The target is the Arp2/3 complex 41 kDa subunit from Rhabditida.

Target sequence: MVQASVSPPVPHWELGIGSIACHAWNKDRTQIAVSPSNNEIHIFEKSGDCWRSIHILTEHDLLITGIDWAPDTNRIVSCSHDKNAFVWTFDPKQGQWKPELVWIRTKSGSNLCKVVTKRK

Starting nanobody, numbered sequentially along the chain: QVQLVESGGGLVQAGGSLRLSCAVSGRTDSISLVGWFRQAPGKEREFVAGIKLILGSTYVADSAKGRFTISRDNAKNSVYLQMDSLKPEDTALYYCAAQKYGSPDRYDLASYYDYWGQGTQVTVSS

Folding the sequences together gives this model.
Amino acid sequence: MVQASVSPPVPHWELGIGSIACHAWNKDRTQIAVSPSNNEIHIFEKSGDCWRSIHILTEHDLLITGIDWAPDTNRIVSCSHDKNAFVWTFDPKQGQWKPELVWIRTKSGSNLCKVVTKRK
Amino acid sequence: QVQLVESGGGLVQAGGSLRLSCAVSGRTDSISLVGWFRQAPGKEREFVAGIKLILGSTYVADSAKGRFTISRDNAKNSVYLQMDSLKPEDTALYYCAAQKYGSPDRYDLASYYDYWGQGTQVTVSS
């Protein structure tokens, strides 16, 4: 059997959101970052039998078009129709994901929904 | 750990202008959004304008659109509300407020703001 395109990682109703437009798992698959077809990225963690939203990343102005979660650095990269990308680093002292604006090179004519695969 | 101090309020005649300032201090690197709210006596606190500090995106309430402009100076950790063509109905106590990272994207809801200043009075006489 040939593996098809990525199916939804968790049914969206288990997360309490309307849809899953983009997603990325952390290294251990203990947390998932998802965007429900808007400008937000929600990070969920499984707690018992249900998923709990533990963080919301809200720096983008428009639809999220891609999310990646770098396993080695535990950084999240996001891109959006607002023509910006952020690298997010978790600050355990403040309990927050901190964004850093990233300059995106000229795209090849495709939208910016491709995951920005930086080894950061 | 964030403090907000408003200034620039006062008495002005209708049609005049004022510029409010909000000085942000403390852990300013934890703040994603600064907004201005106002409350007239006997009325609910309402959103006036907001600005995202990194991208500079601005939001202005319909009642102020075309008359008020919000801007920021990140080097001075300050946010400004330029109020032009003032009307008596703009009379209110004006508050500066800030959201930390990790808030839902509801710039217009006071309950999502983590830090508040004490307010500066704006009085517009007819």
């Amino acid at each position: 059997m040939v593996q098809a395109s990525v199916s939804p990682p968790v049914p969206h109703w288990e997360l309490g959101i309307g849809s899953i437009a983009c997603h990325a798992w952390n290294k251990d698959r203990t947390q998932i970052a998802v965007s429900p077809s808007n400008n937000e990225i929600h990070i969920f963690e499984k707690s018992g039998d249900c998923w709990r939203s533990i963080h919301i990343l809200t720096e983008h102005d428009l639809l999220i078009t891609g999310i990646d979660w770098a396993p080695d650095t535990n950084r999240i990269v996001s891109c959006s129709h607002d023509k910006n990308a952020f690298v997010w680093t978790f600050d355990p002292k403040q309990g927050q994901w901190k964004p850093e604006l990233v300059w995106i090179r000229t795209k090849s004519g495709s939208n910016l929904c491709k995951v920005v695969t930086k080894r950061k | 750990q964030v403090q907000l101090v408003e200034s620039g309020g006062g008495l002005v005649q209708a049609g005049g202008s004022l510029r409010l300032s909000c000085a942000v201090s403390g852990r300013t690197d934890s703040i994603s959004l600064v907004g201005w709210f106002r409350q007239a006596p006997g009325k609910e606190r309402e959103f006036v304008a907001g600005i995202k500090l990194i991208l500079g995106s601005t939001y202005v309430a319909d009642s102020a659109k075309g008359r008020f402009t919000i801007s920021r100076d990140n080097a001075k950790n300050s946010v400004y509300l330029q109020m032009d063509s003032l009307k008596p109905e703009d009379t209110a106590l004006y508050y500066c407020a800030a959201q930390k990272y990790g808030s839902p994207d509801r710039y217009d809801l006071a309950s999502y703001y983590d830090y508040w200043g004490q307010g500066t009075q704006v009085t517009v006489s007819s």

All structures and binding outcomes here are computed predictions, and none has been measured experimentally.

## Design 1: S57N

S57N is predicted to make binding essentially no different. In the binder's CDR2, Ser57 hydrogen-bonds to Asp61 in a target loop. Asparagine keeps that bond and also rests against Asp61, while binder Lys52 gains packing and a salt bridge with target Glu59. The extra contacts bring no clear benefit, so the starting design stays.

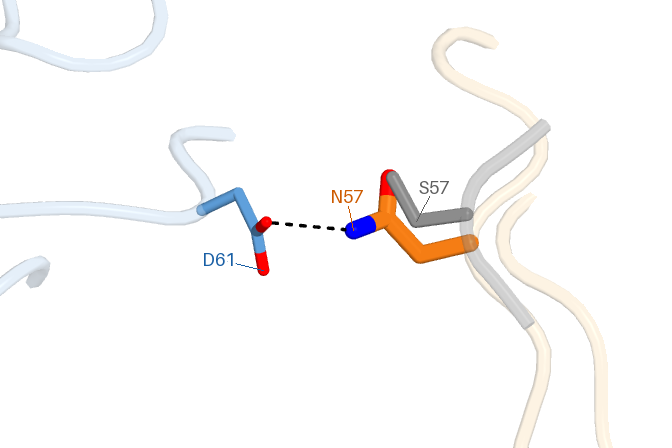
S57N beside target Asp61, with the old side chain in gray, the new one in orange and the target in blue. Only one of the repeated predictions is pictured each time, with dashes for its possible hydrogen bonds; the discussion ignores those that don't recur across predictions.

## Design 2: L55F

Owing to L55F, the modelled complex weakens sharply. Leu55 in CDR2 nestles against the target's strand residues Asn84, Phe86 and Leu101, whereas the phenylalanine variant cannot be placed reliably. This largely hydrophobic patch may lack room for a rigid aromatic ring. Leu55 is kept.

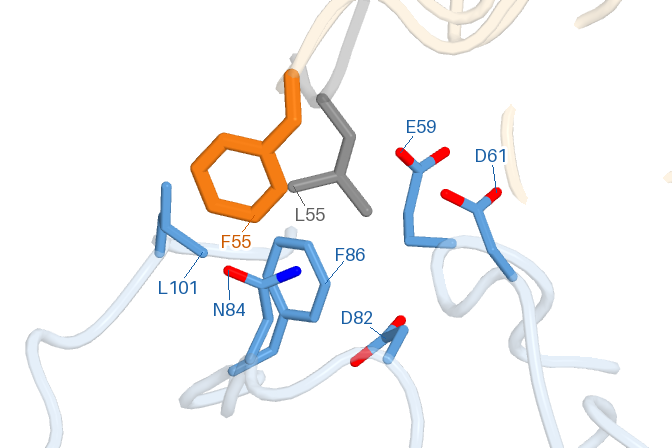
L55F overlaid on the earlier pose, near target Asn84, Phe86 and Leu101.

## Design 3: L55V+D105E

The L55V+D105E variant is expected to bind far less avidly than the best design so far, and is dropped. In CDR3, Asp105 hydrogen-bonds to target Asn39, makes a backbone hydrogen bond to Glu40, and lies against Glu40 and Thr58. The variant has no dependable binding mode. Longer glutamate may overshoot these partners, or shorter valine may fall short of the hydrophobic patch.

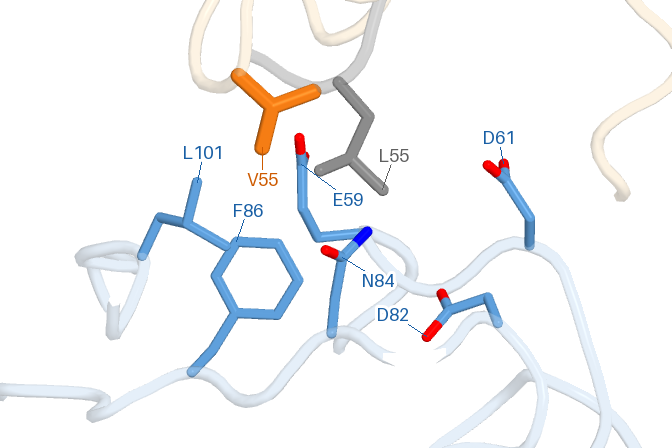
L55V facing target Asn84, Phe86 and Leu101.

## Design 4: S103T

The S103T variant is predicted to bind about as tightly as the best design so far. Serine and threonine at this CDR3 position both make a backbone hydrogen bond to target Thr58. The added methyl group finds no partner, which may explain the tie. The mutation is not adopted.

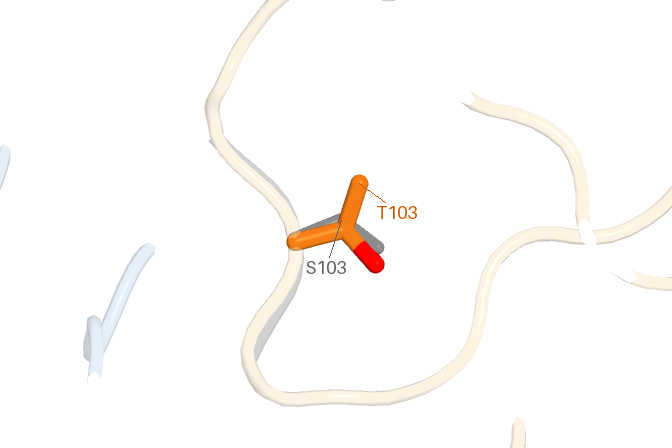
S103T, with no target residue near enough to be shown.

## Design 5: K52S+Y59R

Two mutations are made in CDR2: K52S+Y59R. The computed outcome is a steep decline in binding. Binder Lys52 donates a hydrogen bond to the backbone of target Thr58, while binder Tyr59 only grazes target Asp61. No convincing complex emerges for the variant. Serine probably cannot match lysine's reach, although the new arginine may also interfere. Neither is kept.

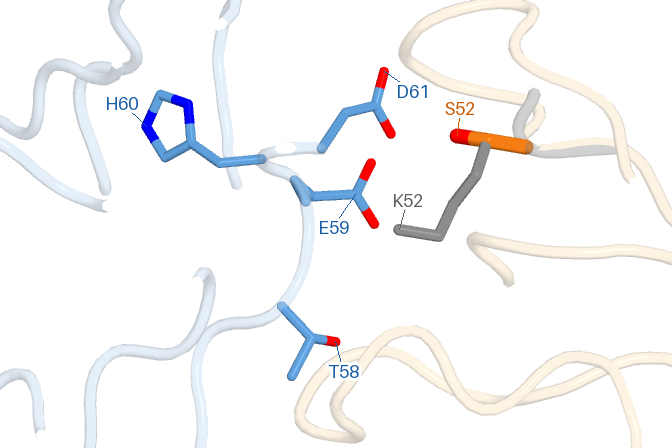
K52S overlaid on the earlier pose, beside target Thr58, Glu59, His60 and Asp61.

## Design 6: K52D+Y101R

K52D+Y101R renders the binder far less potent in the prediction, and is discarded. Tyr101 in CDR3 lies against target Glu59, Lys98 and Pro99, with a backbone hydrogen bond to Gln96. The variant's placement is uncertain, but charge repulsion is a plausible cause: binder Asp52 would face an acidic loop, and binder Arg101 would approach target Lys98.

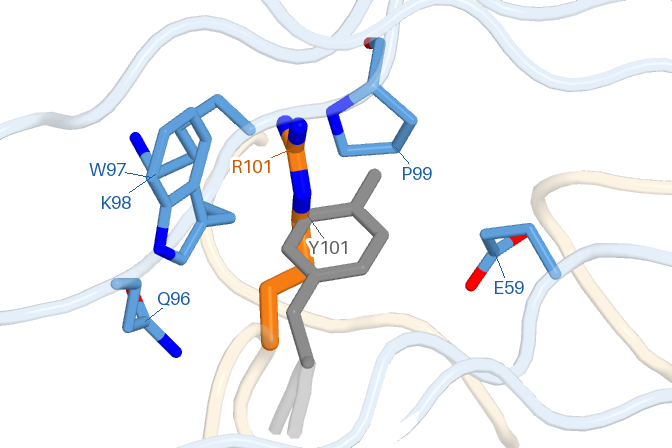
Y101R overlaid on the earlier pose, near target Glu59, Gln96, Lys98 and Pro99.

## Design 7: S103G+Y107R

S103G+Y107R makes predicted binding stronger. In CDR3, Gly103 keeps the backbone hydrogen bond to target Thr58 and adds a backbone-to-backbone bond with Ile56 in a target strand. Glycine's flexibility may let the loop settle against that strand. Binder position 107 has no lasting target contact as tyrosine or arginine, but an indirect effect is possible, so the credit belongs to the pair. Both mutations are carried forward.

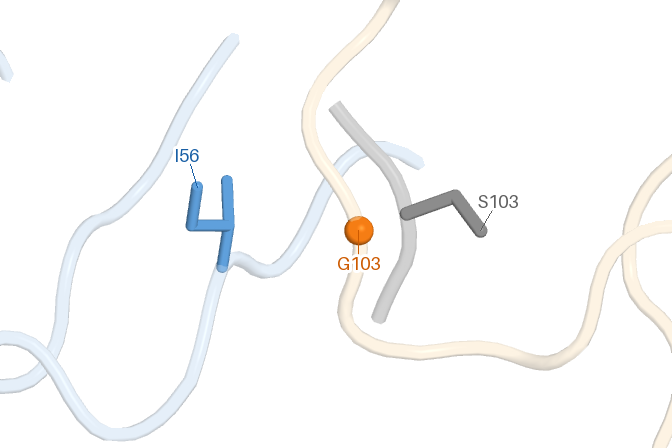
S103G next to target Ile56.

## Design 8: S30Y+I54F

With S30Y+I54F, the complex is expected to weaken greatly. Ser30 in CDR1 makes a backbone hydrogen bond to target Gln96, and Ile54 in CDR2 fits against target Phe86, Pro99 and Leu101. The variant finds no reliable orientation, perhaps because one or both new rings crowd the interface. It is set aside.

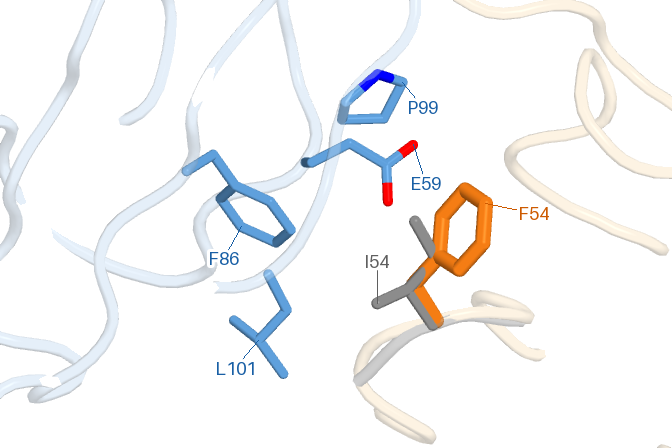
I54F overlaid on the earlier pose, among target Glu59, Phe86, Pro99 and Leu101.

## Design 9: Y101L+G103T

The Y101L+G103T variant is predicted to bind less avidly than the best design so far. The binder shifts to a different pose. Its Tyr101 lies against target Glu59, Gln96, Lys98 and Pro99, but Leu101 meets target Leu62 instead. Binder Thr103 merely brushes target His81, giving up glycine's bonds to Ile56 and Thr58. This suggests that this stretch of CDR3 helps set the binding orientation, and it is left as it was.

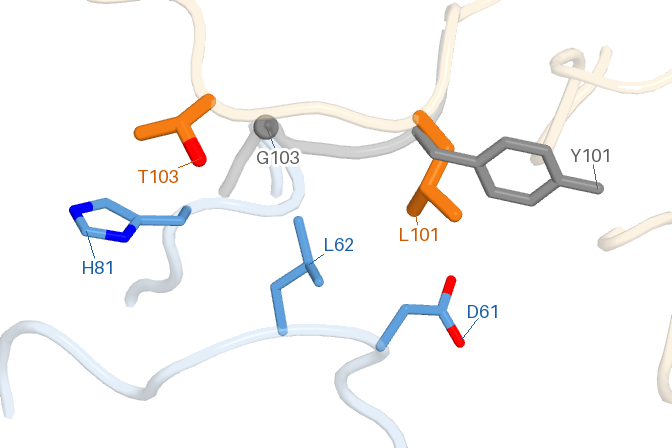
Y101L+G103T near target Asp61, Leu62 and His81, with the old binder overlaid on the new pose.

## Design 10: S57R

The S57R variant is predicted to bind more tightly than the best design so far, and takes its place. Arginine trades serine's hydrogen bond to target Asp61 for packing against it. Binder Lys52 moves its salt bridge from target Asp61 to Glu59 and loses a bond to the His60 backbone. Binder Lys100 now touches target Gln96, while binder Gly103 loses its bond to target Ile56.

A long, positive side chain plausibly suits this acidic loop. The salt bridge to Glu59 is unlikely to explain the gain alone, since it also appears with S57N.

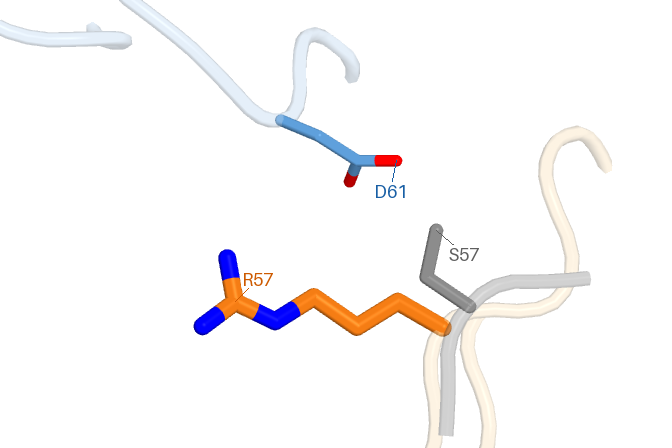
S57R alongside target Asp61.

## Design 11: S32W+K100R

The binder next receives S32W+K100R. The computed outcome is an improvement in binding. In CDR1, Ser32's hydrogen bond to target Glu59 gives way to Trp32 resting on target Thr58. In CDR3, Lys100's contact with target Gln96 gives way to a hydrogen bond from Arg100 to the backbone of target Gln94.

Binder Lys52 also rearranges, leaving the target's Thr58 backbone for those of Glu59 and His60 and returning its salt bridge to Asp61. Tryptophan's broad surface and arginine's reach may both help, but neither is tested alone. Both are carried forward.

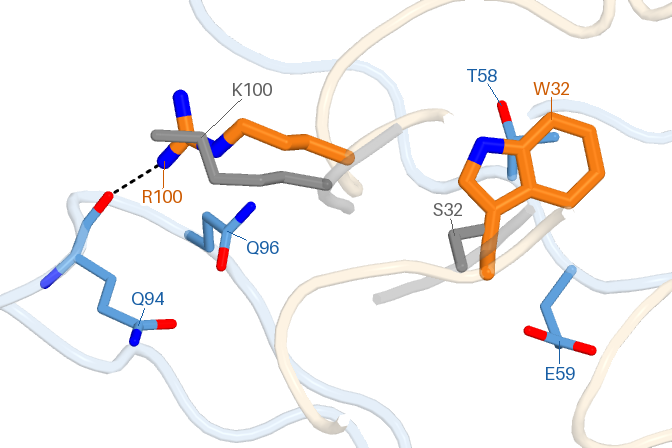
S32W+K100R with target Thr58, Glu59, Gln94 and Gln96.

## Design 12: W32N+R57K

W32N+R57K is expected to render the binder much less potent. Binder Trp32 and Arg57 lean on target Thr58 and Asp61 respectively, and no credible complex forms once they are replaced. Lysine preserves the positive charge, so the loss may lie in the missing indole ring, arginine's flat guanidinium group, or both. Trp32 and Arg57 stay.

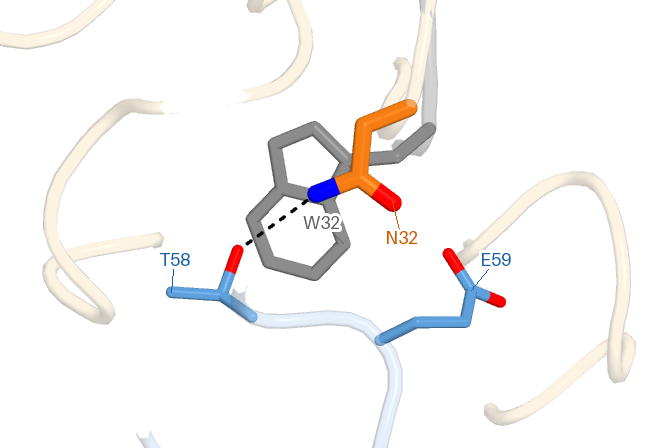
W32N beside target Thr58 and Glu59.

## Design 13: I54L+G103Q

I54L+G103Q makes modelled binding weaker, and is not retained. Binder Leu54 keeps isoleucine's contacts with target Glu59 and Phe86 and adds Pro99, while binder Gln103 keeps the backbone bond to target Thr58.

Farther away, the binder's Ser30 and Arg100 lose their bonds to target Gln96 and Gln94. Its Arg27 and Asp29 engage Gln94 instead, with Asp29 approaching the like charge of target Asp91. These shifts may account for a decline that the local contacts do not explain.

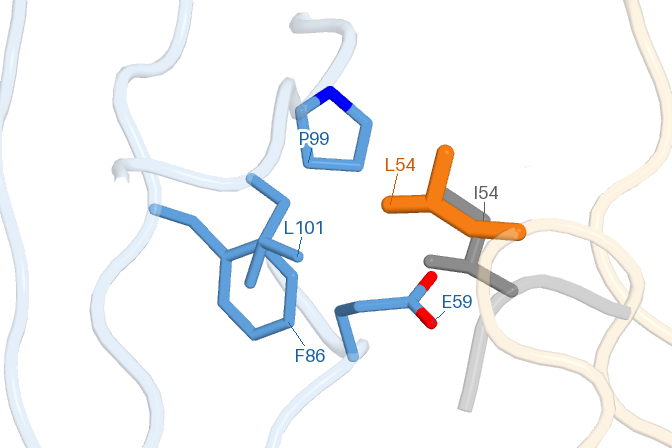
I54L among target Glu59, Phe86, Pro99 and Leu101.

## Design 14: I54P

Owing to I54P, the predicted complex weakens severely. Binder Ile54 sits against target Glu59 and Phe86, whereas the proline variant has no well-defined position on the target. Proline restricts the backbone and removes its amide hydrogen, so it may distort CDR2 as well as reduce packing. Ile54 remains.

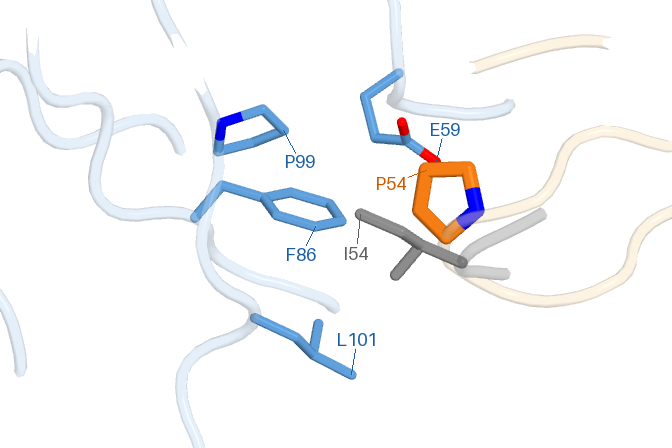
I54P overlaid on the earlier pose, near target Glu59, Phe86, Pro99 and Leu101.

## Design 15: L55V+Y101D

The L55V+Y101D variant is expected to bind far less avidly than the best design so far, and is dropped. Binder Leu55 touches target Phe86. Binder Tyr101 now hydrogen-bonds to target Glu59, lies against Trp88 and Pro99, and makes a backbone bond to Gln96. The variant cannot be positioned with confidence. Aspartate would remove the ring and might repel Glu59, though valine, also present in Design 3, may share the blame.

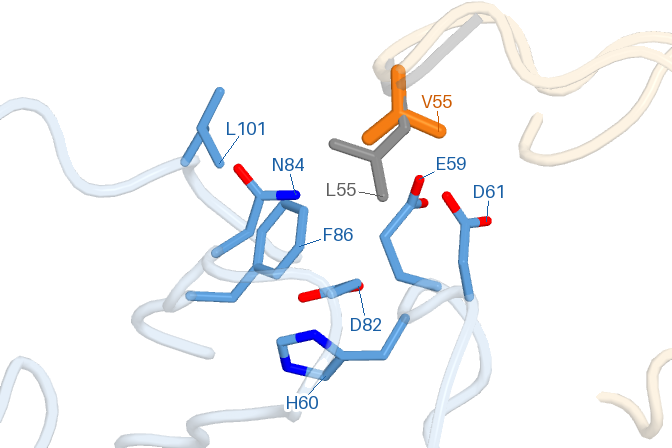
L55V overlaid on the earlier pose, facing target Asn84, Phe86 and Leu101.

## Design 16: Y101F

The Y101F variant is predicted to bind far less tightly than the best design so far. Phenylalanine lacks only tyrosine's hydroxyl. It keeps the backbone bond to target Gln96 and lies against Gln96, Lys98 and Pro99, but loses the hydrogen bond to Glu59 and the contact with Trp88. New contacts from binder Arg27, Asp29 and Ile54 do not compensate. The hydroxyl probably both bonds to the target and positions the ring, and Tyr101 is kept.

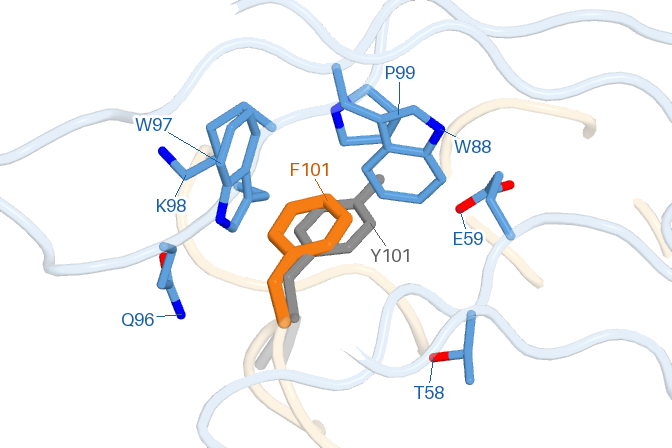
Y101F surrounded by target Glu59, Trp88, Gln96, Lys98 and Pro99.

## The best design overall

Design 11, carrying S32W+S57R+K100R+S103G+Y107R, is the best overall. It is predicted to bind far better than the starting nanobody, and its interface is modelled with confidence.

Final sequence: QVQLVESGGGLVQAGGSLRLSCAVSGRTDSIWLVGWFRQAPGKEREFVAGIKLILGRTYVADSAKGRFTISRDNAKNSVYLQMDSLKPEDTALYYCAAQRYGGPDRRDLASYYDYWGQGTQVTVSS

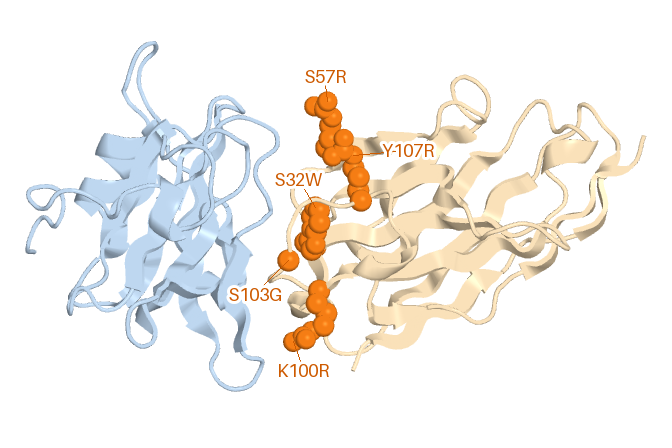
The final complex, with the target in pale blue, the binder in pale orange and the mutated side chains as orange spheres.

## What the target wants from a binder

Along the target's acidic loop from Thr58 to Asp61, the predictions favor long, positive side chains and broad packing surfaces. The binder supplies Lys52 for backbone hydrogen bonds and a salt bridge, Arg57 against Asp61, and Trp32 against Thr58. At target Phe86, they favor the aliphatic shapes of binder Ile54 and Leu55.

In CDR3, they favor tyrosine at 101, with its hydroxyl reaching target Glu59 and its ring against Trp88 and Pro99. Flexible binder Gly102 and Gly103 make backbone bonds to target Ile56 and Thr58. Around them, binder Pro104 rests on target Ile56, Asp105 bonds to target Asn39 and Glu40, and Arg100 reaches target Gln94.

The clearest things to avoid, each predicted to be very costly alone, are proline at binder position 54 and phenylalanine at 55 or 101. Paired mutations also argue, less directly, against short or acidic residues at 52, valine at 55, charged residues at 101, and replacing Trp32 and Arg57 together.